# A minibinder for an Actinomycetota OmpR/PhoB-type domain

The target is an OmpR/PhoB-type domain-containing protein from an Actinomycetota bacterium, and the sequence used here may be just one domain of it. Domains of this family typically bind DNA.

Target sequence: MTGPRHGLTVTETAVLEVLRRCAGRVVGRATINREAGLDHCTERRCDSAIVSLRRVLGPDSIITVRRRGWMLTGAGAELAGELFGPRPAGADAPR

Starting minibinder, 68 residues: PSKRERVLAVFKKYPEEGKEYFSFLLENMKKHGLDPKNPDHFLEMVSLVIGTMEFDELEDEIEKVLNQ

Modelled complex:
């Protein structure tokens, strides 16, 4: 499985983009699955992506809020910008 | 007992959830080239996995082990 940058797969990159769009806010598993295109995947795909992202961005980059979801921290968002560049500007909307 | 041994004991206390948790840990360790028999690698992966699966009681006990 190959990723576009820094060893992340396409799936892992898609999950990161959802978290970056919502940086500082808690994002639920169902929202991540839907917006990263994982609804037709095994139930652990999101969980595995979170593990991989924490490995790349640091264990404190993504906070778990039990029974609600995950949040990309400010520090995590900063490092993501350094590693992957700014999020595309424009009229794109979460899907 | 070592931290790794104490974490493994938590998995045994919760047979169904612990088996699933341990299996997920091993899958991710293999994916990332980490050796489960290396205690530092094992505990690193535990810290990355905690909070991804919805096993609140199991994870509460694991967090207590990690913080000691």
């Amino acid at each position: 499985m190959t990723g576009p940058r820094h060893g992340l797969t396409v799936t892992e990159t898609a999950v990161l983009e959802v978290l970056r769009r919502c940086a500082g806010r808690v994002v639920g598993r169902a929202t991540i699955n839907r917006e990263a295109g994982l609804d037709h995947c095994t139930e652990r795909r999101c969980d595995s992506a979170i593990v991989s992202l924490r490995r790349v961005l640091g264990p404190d980059s993504i906070i778990t809020v039990r029974r609600r979801g995950w949040m990309l921290t400010g520090a995590g968002a900063e490092l993501a910008g350094e590693l992957f560049g700014p999020r595309p500007a424009g009229a794109d909307a979460p899907r | 007992p070592s931290k790794r041994e104490r974490v493994l004991a938590v998995f045994k206390k919760y047979p169904e959830e612990g088996k699933e948790y341990f299996s997920f840990l091993l899958e991710n360790m293999k994916k990332h080239g980490l050796d489960p028999k290396n205690p530092d690698h094992f505990l690193e992966m535990v810290s990355l996995v905690i909070g991804t699966m919805e096993f609140d009681e199991l994870e509460d006990e694991i967090e207590k082990v990690l913080n000691q």

The site centred on the target helix running from Arg44 to Arg55, which displayed Asp47, Ser48, Ile50, Val51, Ser52 and Arg54 along the way. Around it lay Glu12 and Arg29 on other helices, Thr64 and Trp70 on strands, and Pro59, Arg66 and Arg67 nearby. The binder met this arginine-rich surface with its second, third and fourth helices and adjoining loops.

All structures and binding outcomes here are computational estimates, and none has been measured. Each mutant was made from the best design up to that point, called the incumbent, and compared with it.

## Helices 2 and 3 along the target's central helix

The first mutant combined N28I with F55K, and predicted binding was essentially unchanged. On binder helix 2, Asn28 had hydrogen-bonded to the target's Ser48 and rested against Val51. Isoleucine cannot make that bond, but it touched both residues. Binder position 55, in a loop, had no lasting contact as either phenylalanine or lysine. The target's Arg55 gained a hydrogen bond from binder His32 while losing Leu34 and Glu44 as partners. These exchanges may have roughly cancelled, and the starting design remained the incumbent.

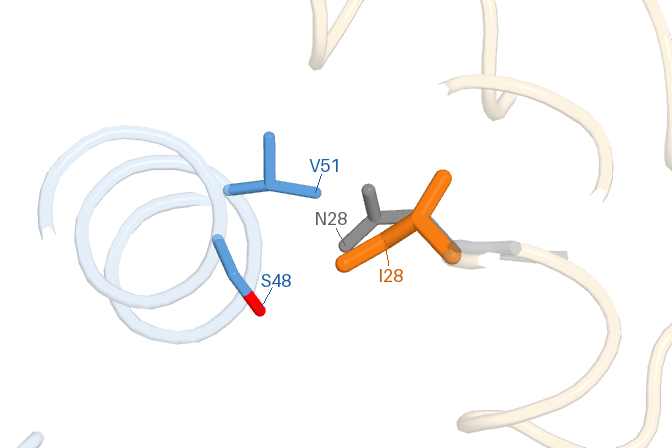
N28I beside the target's Ser48 and Val51, with the old side chain in gray, the new one in orange and target residues in blue. Throughout, dashed lines are the polar contacts of just the one model drawn; only those that persist from model to model count as bonds in the text.

With L48W and D60E, computed binding went down. Leu48, on binder helix 3, had lain against the target's Arg54, Arg55 and Pro59, with a backbone hydrogen bond to Arg54. Tryptophan kept all of this and also reached Gly58. On helix 4, the longer Glu60 lost the salt bridge that Asp60 had made with the target's Arg66, although binder Glu59 picked one up. Binder Leu34 also came away from Arg55. Either substitution could have been responsible, and neither was kept.

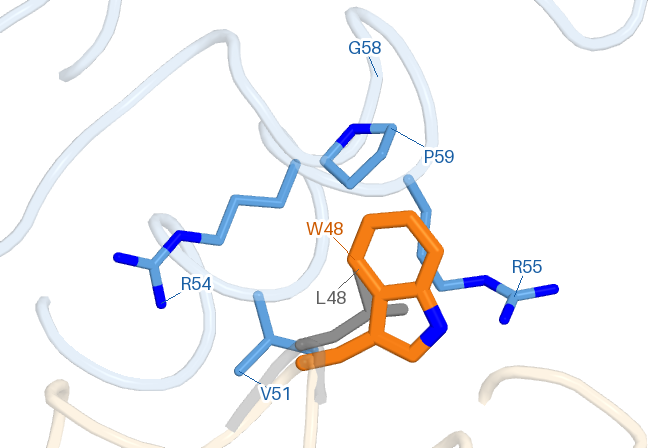
L48W among the target's Arg54, Arg55, Gly58 and Pro59.

Pairing L48R with D56E made predicted binding far weaker. The mutant could not be placed on the target with any confidence, so its contacts could not be read. Arginine at binder position 48 would put a positive charge beside the target's Arg54 and Arg55, a plausible source of repulsion. However, lengthening binder Asp56 may also have disturbed its salt bridge with the target's Arg67. The pair was dropped.

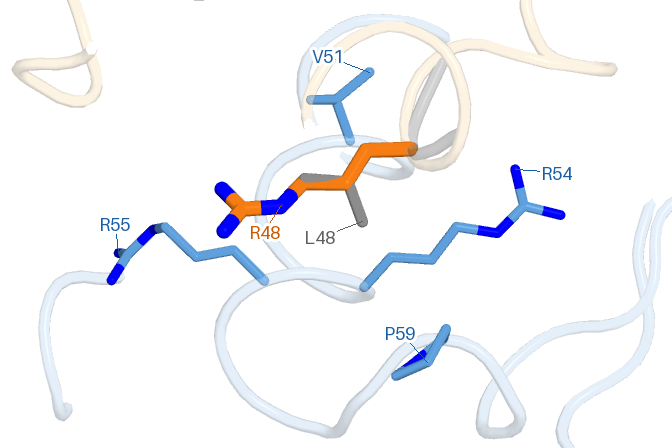
L48R with the target's Val51, Arg54, Arg55 and Pro59.

T52V on its own improved the modelled interface. Thr52, in the binder loop after helix 3, had sat against the target's Asp47 and Ile50 and made a backbone hydrogen bond to Arg29. Valine preserved these contacts and added one with Val51. It has nearly the shape of threonine, with a methyl in place of the hydroxyl, which probably suited the nonpolar patch formed by Ile50 and Val51. Although binder Lys31 lost its hydrogen bond to the target's Ser48, this mutant became the incumbent.

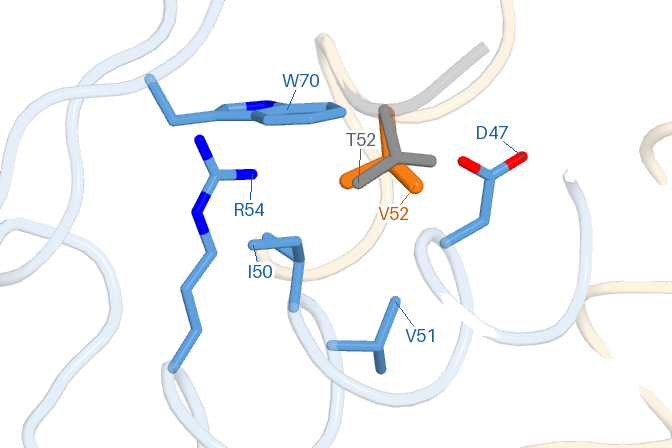
T52V near the target's Asp47, Ile50, Val51, Arg54 and Trp70.

The modelled interface deteriorated sharply with H32E and L48E, and no reliable bound arrangement emerged. Binder His32, on helix 2, had hydrogen-bonded to the target's Ser52 and leaned on Arg55, which Leu48 also covered. Glutamates might seem natural partners for arginines, but an arginine also offers a hydrocarbon stem and a flat face to lie against. Losing that packing may have outweighed any attraction between charges, though the two substitutions could not be separated. Both were discarded.

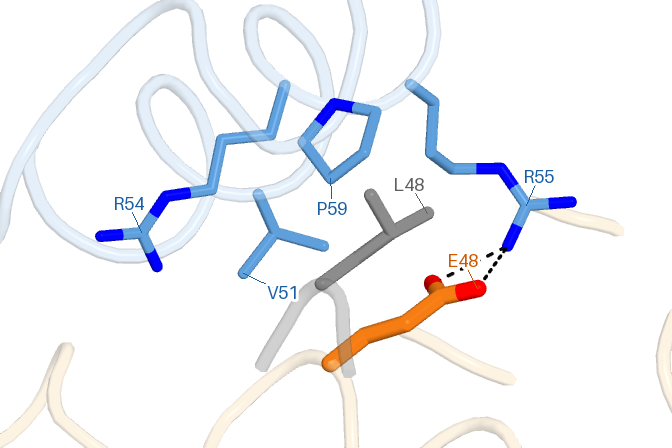
L48E with the target's Val51, Arg54, Arg55 and Pro59.

## The loop after helix 3 and the flanking arginines

I50L left computed binding about where it had been. Binder Ile50 engaged the target's Arg54 through a backbone hydrogen bond, and leucine did the same. A main-chain contact would be expected to tolerate a swap between such similar side chains. The incumbent kept its isoleucine.

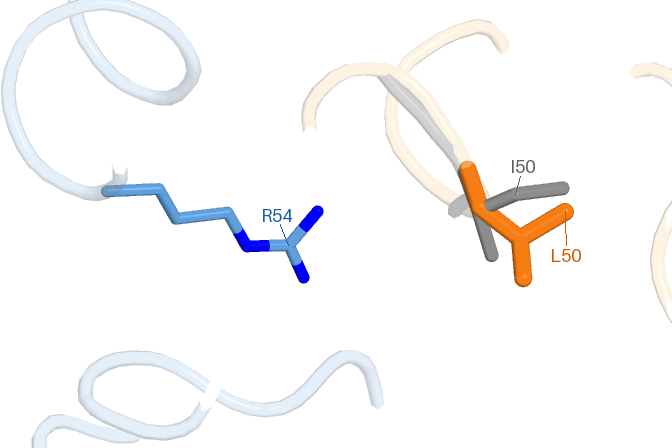
I50L next to the target's Arg54.

Predicted binding was much weaker after F24A. The ring of Phe24, on binder helix 2, had stretched across the target's Arg44, Asp47 and Val51, whereas alanine held no steady contact. Binder Lys31 regained its bond to the target's Ser48, which did not make up the difference. Because this substitution came alone, it gave direct evidence that the phenylalanine mattered, most likely by covering a broad stretch of the target helix. Phe24 stayed.

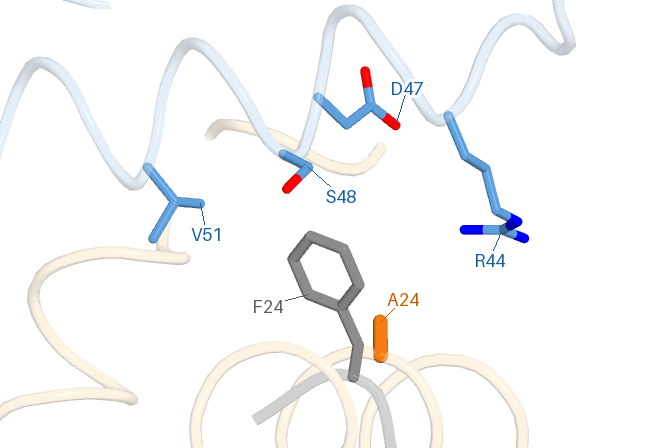
F24A opposite the target's Arg44, Asp47, Ser48 and Val51.

D56N together with D60S made no appreciable difference to the modelled interface. These helix 4 aspartates had formed salt bridges, Asp56 with the target's Arg67 and Asp60 with Arg66. Asn56 instead hydrogen-bonded to Arg66, and Ser60 fell out of contact. Binder Glu59 then paired with Arg66, which suggested that neighbouring acids could stand in for one another here. The incumbent was unchanged.

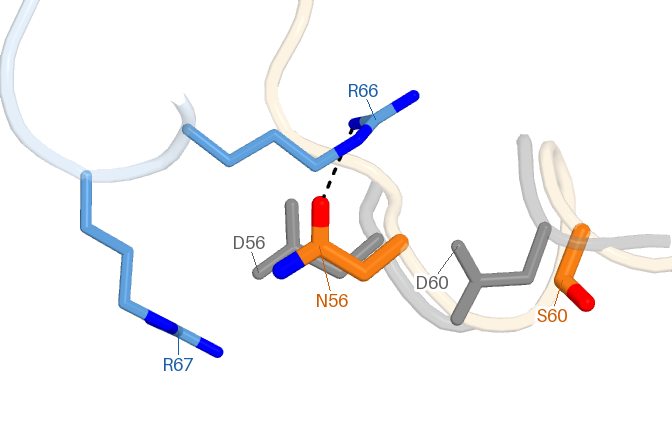
D56N and D60S facing the target's Arg66 and Arg67.

Computed binding went down steeply for the mutant carrying F24Q and H32Y, whose position on the target became uncertain. Glutamine removed the binder ring that had covered the target's Arg44, Asp47 and Val51, while tyrosine put a larger ring where His32 had met Ser52 and Arg55. Given F24A, the loss of phenylalanine could have been enough, so this said little about tyrosine at position 32. Neither substitution was retained.

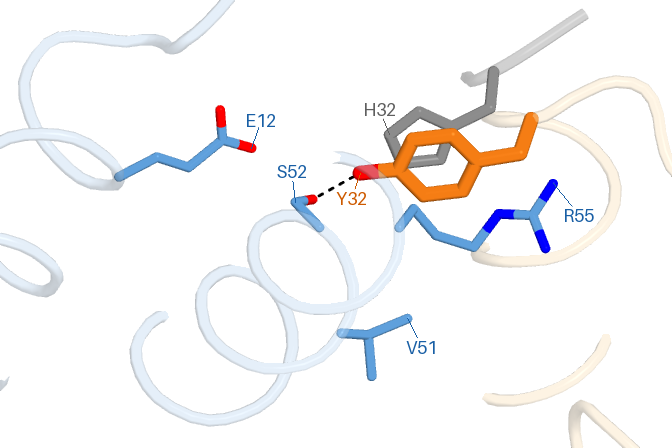
H32Y with the target's Glu12, Val51, Ser52 and Arg55.

E20K plus L48F gave weaker predicted binding. Glu20, on binder helix 2, had formed a salt bridge with the target's Arg44, and the like-charged lysine made no lasting contact. Phe48 reproduced leucine's contacts with the target's Arg54, Arg55 and Pro59. Elsewhere, binder Glu44 lost its salt bridge to Arg55, and Gly51 lost its backbone bond to the target's Trp70. Both the charge reversal and the bulkier ring could have contributed, and the mutant was set aside.

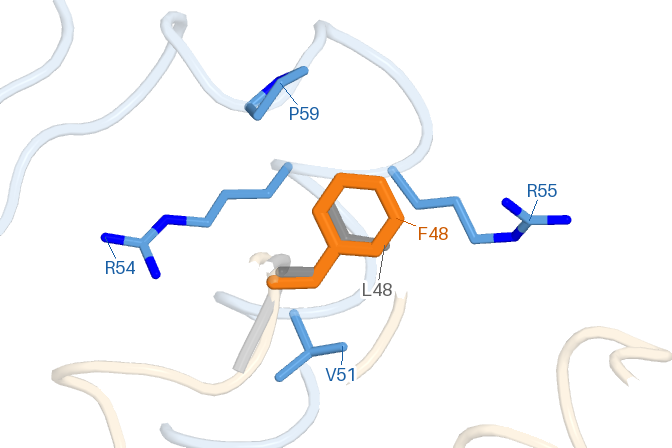
L48F beside the target's Val51, Arg54, Arg55 and Pro59.

When E20F was tried alone, the modelled interface deteriorated. The binder's new ring did lie against the target's Arg44, but the salt bridge was gone. Together with the lysine mutant, this suggested that an acid served this position better than a nonpolar or positive side chain. Glu20 was kept.

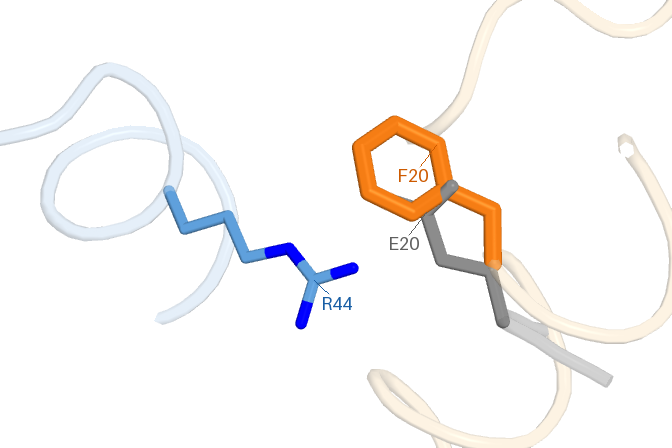
E20F against the target's Arg44.

## The core and rim of the binding face

Computed binding went up with F11M and S47R. Position 11, on binder helix 1, had no steady contact with the target before or after. On helix 3, Ser47 had only grazed the target's Arg54 and Pro59, and Arg47 merely brushed Arg54. The new contact came elsewhere, between binder Met53 and the target's Arg44. A small adjustment of the binder's fold was possible, but the contacts did not explain the gain or assign it to either substitution. Both entered the incumbent.

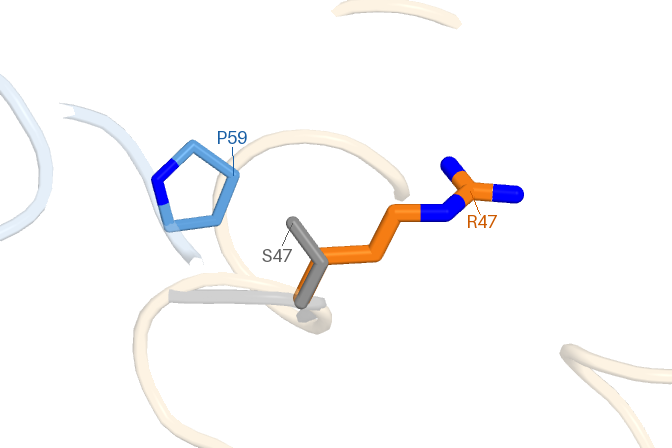
S47R near the target's Pro59.

The combination of F24S and V52L weakened predicted binding greatly. Like alanine, serine at binder position 24 made none of the ring's contacts with the target helix. Leu52 still touched the target's Asp47 and Ile50 and reached Trp70, but it lost Val51 and the backbone bond to Arg29. Binder Val49 and Met53 also lost contact, while His32 gained hydrogen bonding to the target's Arg55. Removing Phe24 probably accounted for much of the drop, leaving the cost of leucine unknown. The incumbent stood.

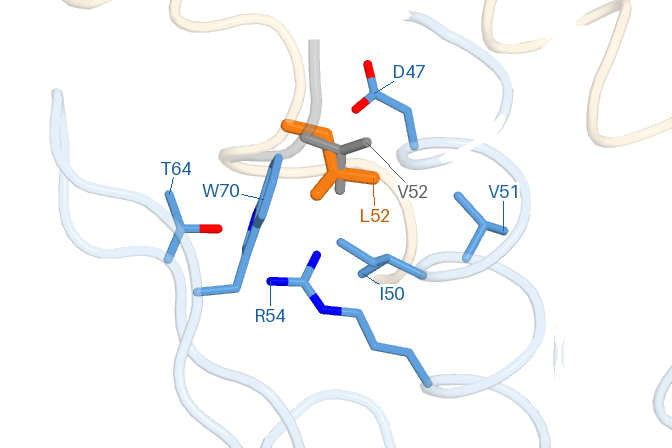
V52L among the target's Asp47, Ile50, Val51, Arg54, Thr64 and Trp70.

H41E and V49M, both on binder helix 3, produced stronger predicted binding. Neither histidine nor glutamate at position 41 held a contact with the target. Val49 had rested on the target's Val51, whereas Met49 only skimmed Val51 and Arg54, and binder Asn28 lost its contact with Val51 too. The direct contacts therefore offered no explanation. Added negative charge near a basic target, or better packing within the binder, might have helped. The pair was carried forward in the new incumbent.

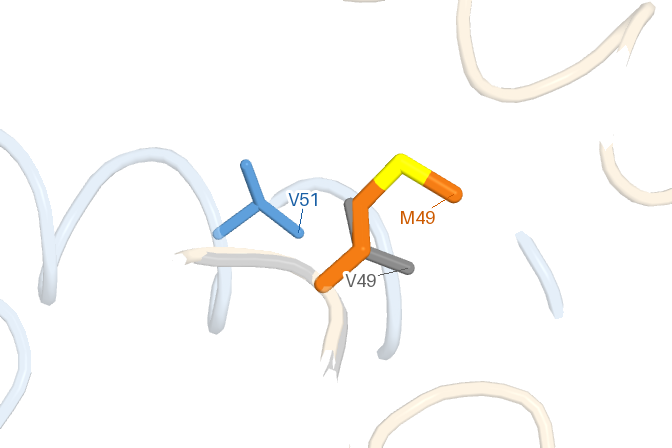
V49M beside the target's Val51.

## Polar contacts around Glu12, Ser48 and Arg55

For K31Y with D60Y, computed binding went down. Lys31, on binder helix 2, had linked a salt bridge to the target's Glu12 with hydrogen bonds to Ser48 and Ser52. Tyrosine made only a hydrogen bond to Glu12, and binder Asn28 also let go of Ser48. Tyr60 gave up the salt bridge to the target's Arg66. Since serine had been tolerated at position 60 in another mutant, the thinner polar network around position 31 was the likelier cause, though this was not isolated. Neither tyrosine was adopted.

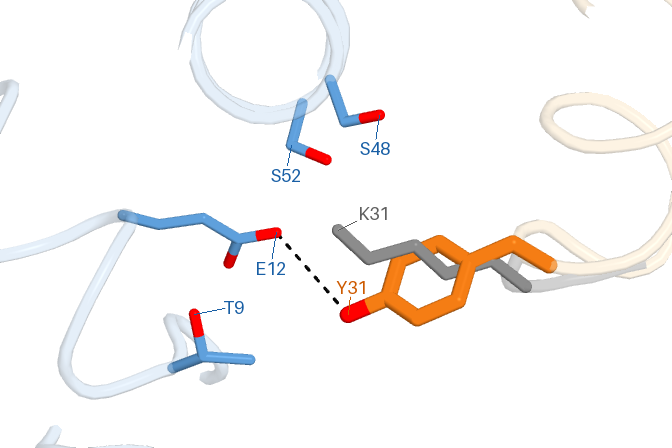
K31Y with the target's Thr9, Glu12, Ser48 and Ser52.

The modelled interface also deteriorated with E20H and L34K. In this incumbent, binder Glu20 made only marginal contact with the target's Arg44, as did the histidine replacing it. Leu34, in the loop after helix 2, had lain against the target's Arg55, and lysine brought a like charge close to that residue. Repulsion there was a reasonable explanation, although the lost acid may have contributed. Binder Asn28 also traded its bond to the target's Ser48 for contact with Val51, which Met45 no longer touched. The mutant was dropped.

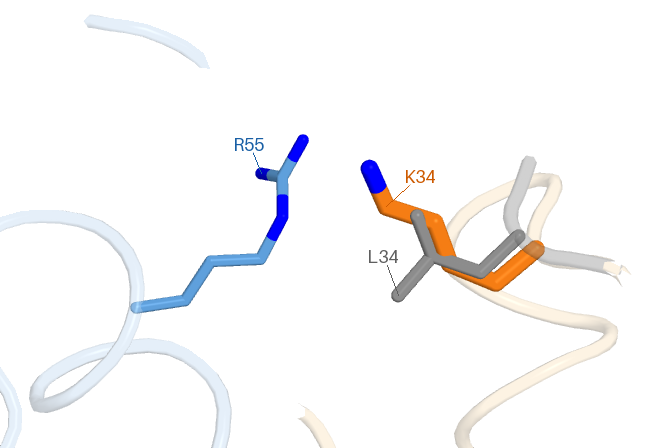
L34K next to the target's Arg55.

Predicted binding held roughly level with K31Q. The binder's glutamine replaced the salt bridge to the target's Glu12 with a hydrogen bond and kept the bond to Ser48, but not to Ser52. Binder His32 added a hydrogen bond to the target's Arg55. A flexible hydrogen-bond donor thus appeared sufficient at position 31, even without a charge. Lys31 remained in the incumbent.

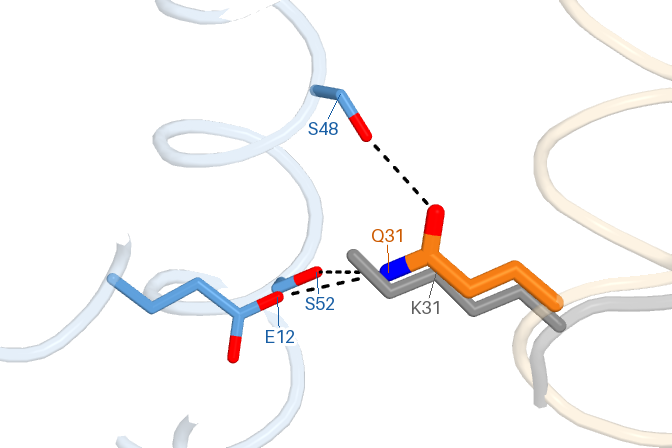
K31Q facing the target's Glu12, Ser48 and Ser52.

E44Y likewise had little effect on computed binding. Glu44, on binder helix 3, had formed a salt bridge with the target's Arg55, which tyrosine scarcely reached, and binder Leu34 lost its contact there as well. Meanwhile, binder Arg47 paired with the target's Asp60, and Leu48 gained contact with the target's Val51. These gains may have offset the losses. The substitution was not kept.

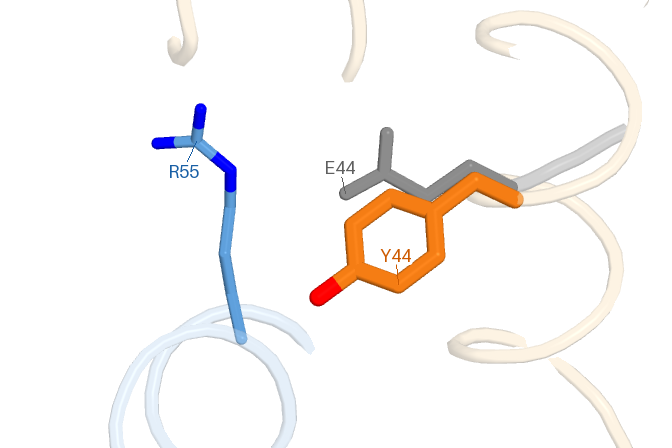
E44Y near the target's Arg55.

## The resulting complex

The best design overall carried F11M, H41E, S47R, V49M and T52V. Its predicted binding was far stronger than that of the starting design, and its interface was modelled with confidence.

Final sequence: PSKRERVLAVMKKYPEEGKEYFSFLLENMKKHGLDPKNPDEFLEMVRLMIGVMEFDELEDEIEKVLNQ

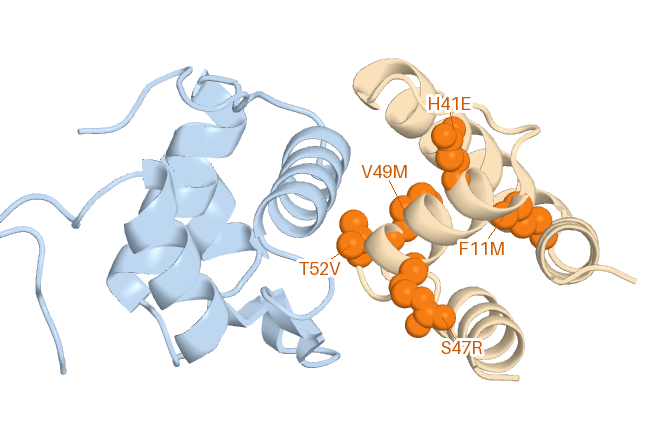
The whole final complex, with the target in pale blue, the binder in pale orange and the side chains that differ from the start as orange spheres.

## What the target wants from a binder

The predictions favored nonpolar cover along the target's central helix. Binder Phe24 spanned Arg44, Asp47, Ser48 and Val51, and every mutant that put a small or polar residue there fared far worse. At binder position 52, valine suited the Ile50 and Val51 patch better than threonine. Leucine remained the choice at position 48, against the target's Arg54, Arg55 and Pro59. Mutants with aromatics there did worse and those with charges far worse, though each carried a second substitution. The backbone of binder residues 48 and 50 to 52 supplied hydrogen bonds to the target's Arg54, Thr64 and Arg29, so that loop's shape appeared worth preserving.

Around this core, the predictions favored a flexible donor such as lysine or glutamine at binder position 31, facing the target's Glu12 and Ser48. They also supported keeping His32 and Leu34 beside the target's Arg55, on evidence from paired substitutions. In the final model, binder Glu27 paired with the target's Arg44, Glu44 with Arg55, Glu54 with Arg29, and Asp56 and Asp60 with Arg66. The acids at 44, 56 and 60 proved replaceable, whereas mutants lacking Glu20 all had weaker predicted binding. Met11, Glu41, Arg47 and Met49 arrived in favorable pairs, but their individual roles stayed unresolved.

The changes to avoid, as far as the predictions showed, were removing the ring at binder position 24, replacing Leu48 with a charged residue, and pointing positive side chains from positions 20 or 34 at the target's Arg44 and Arg55.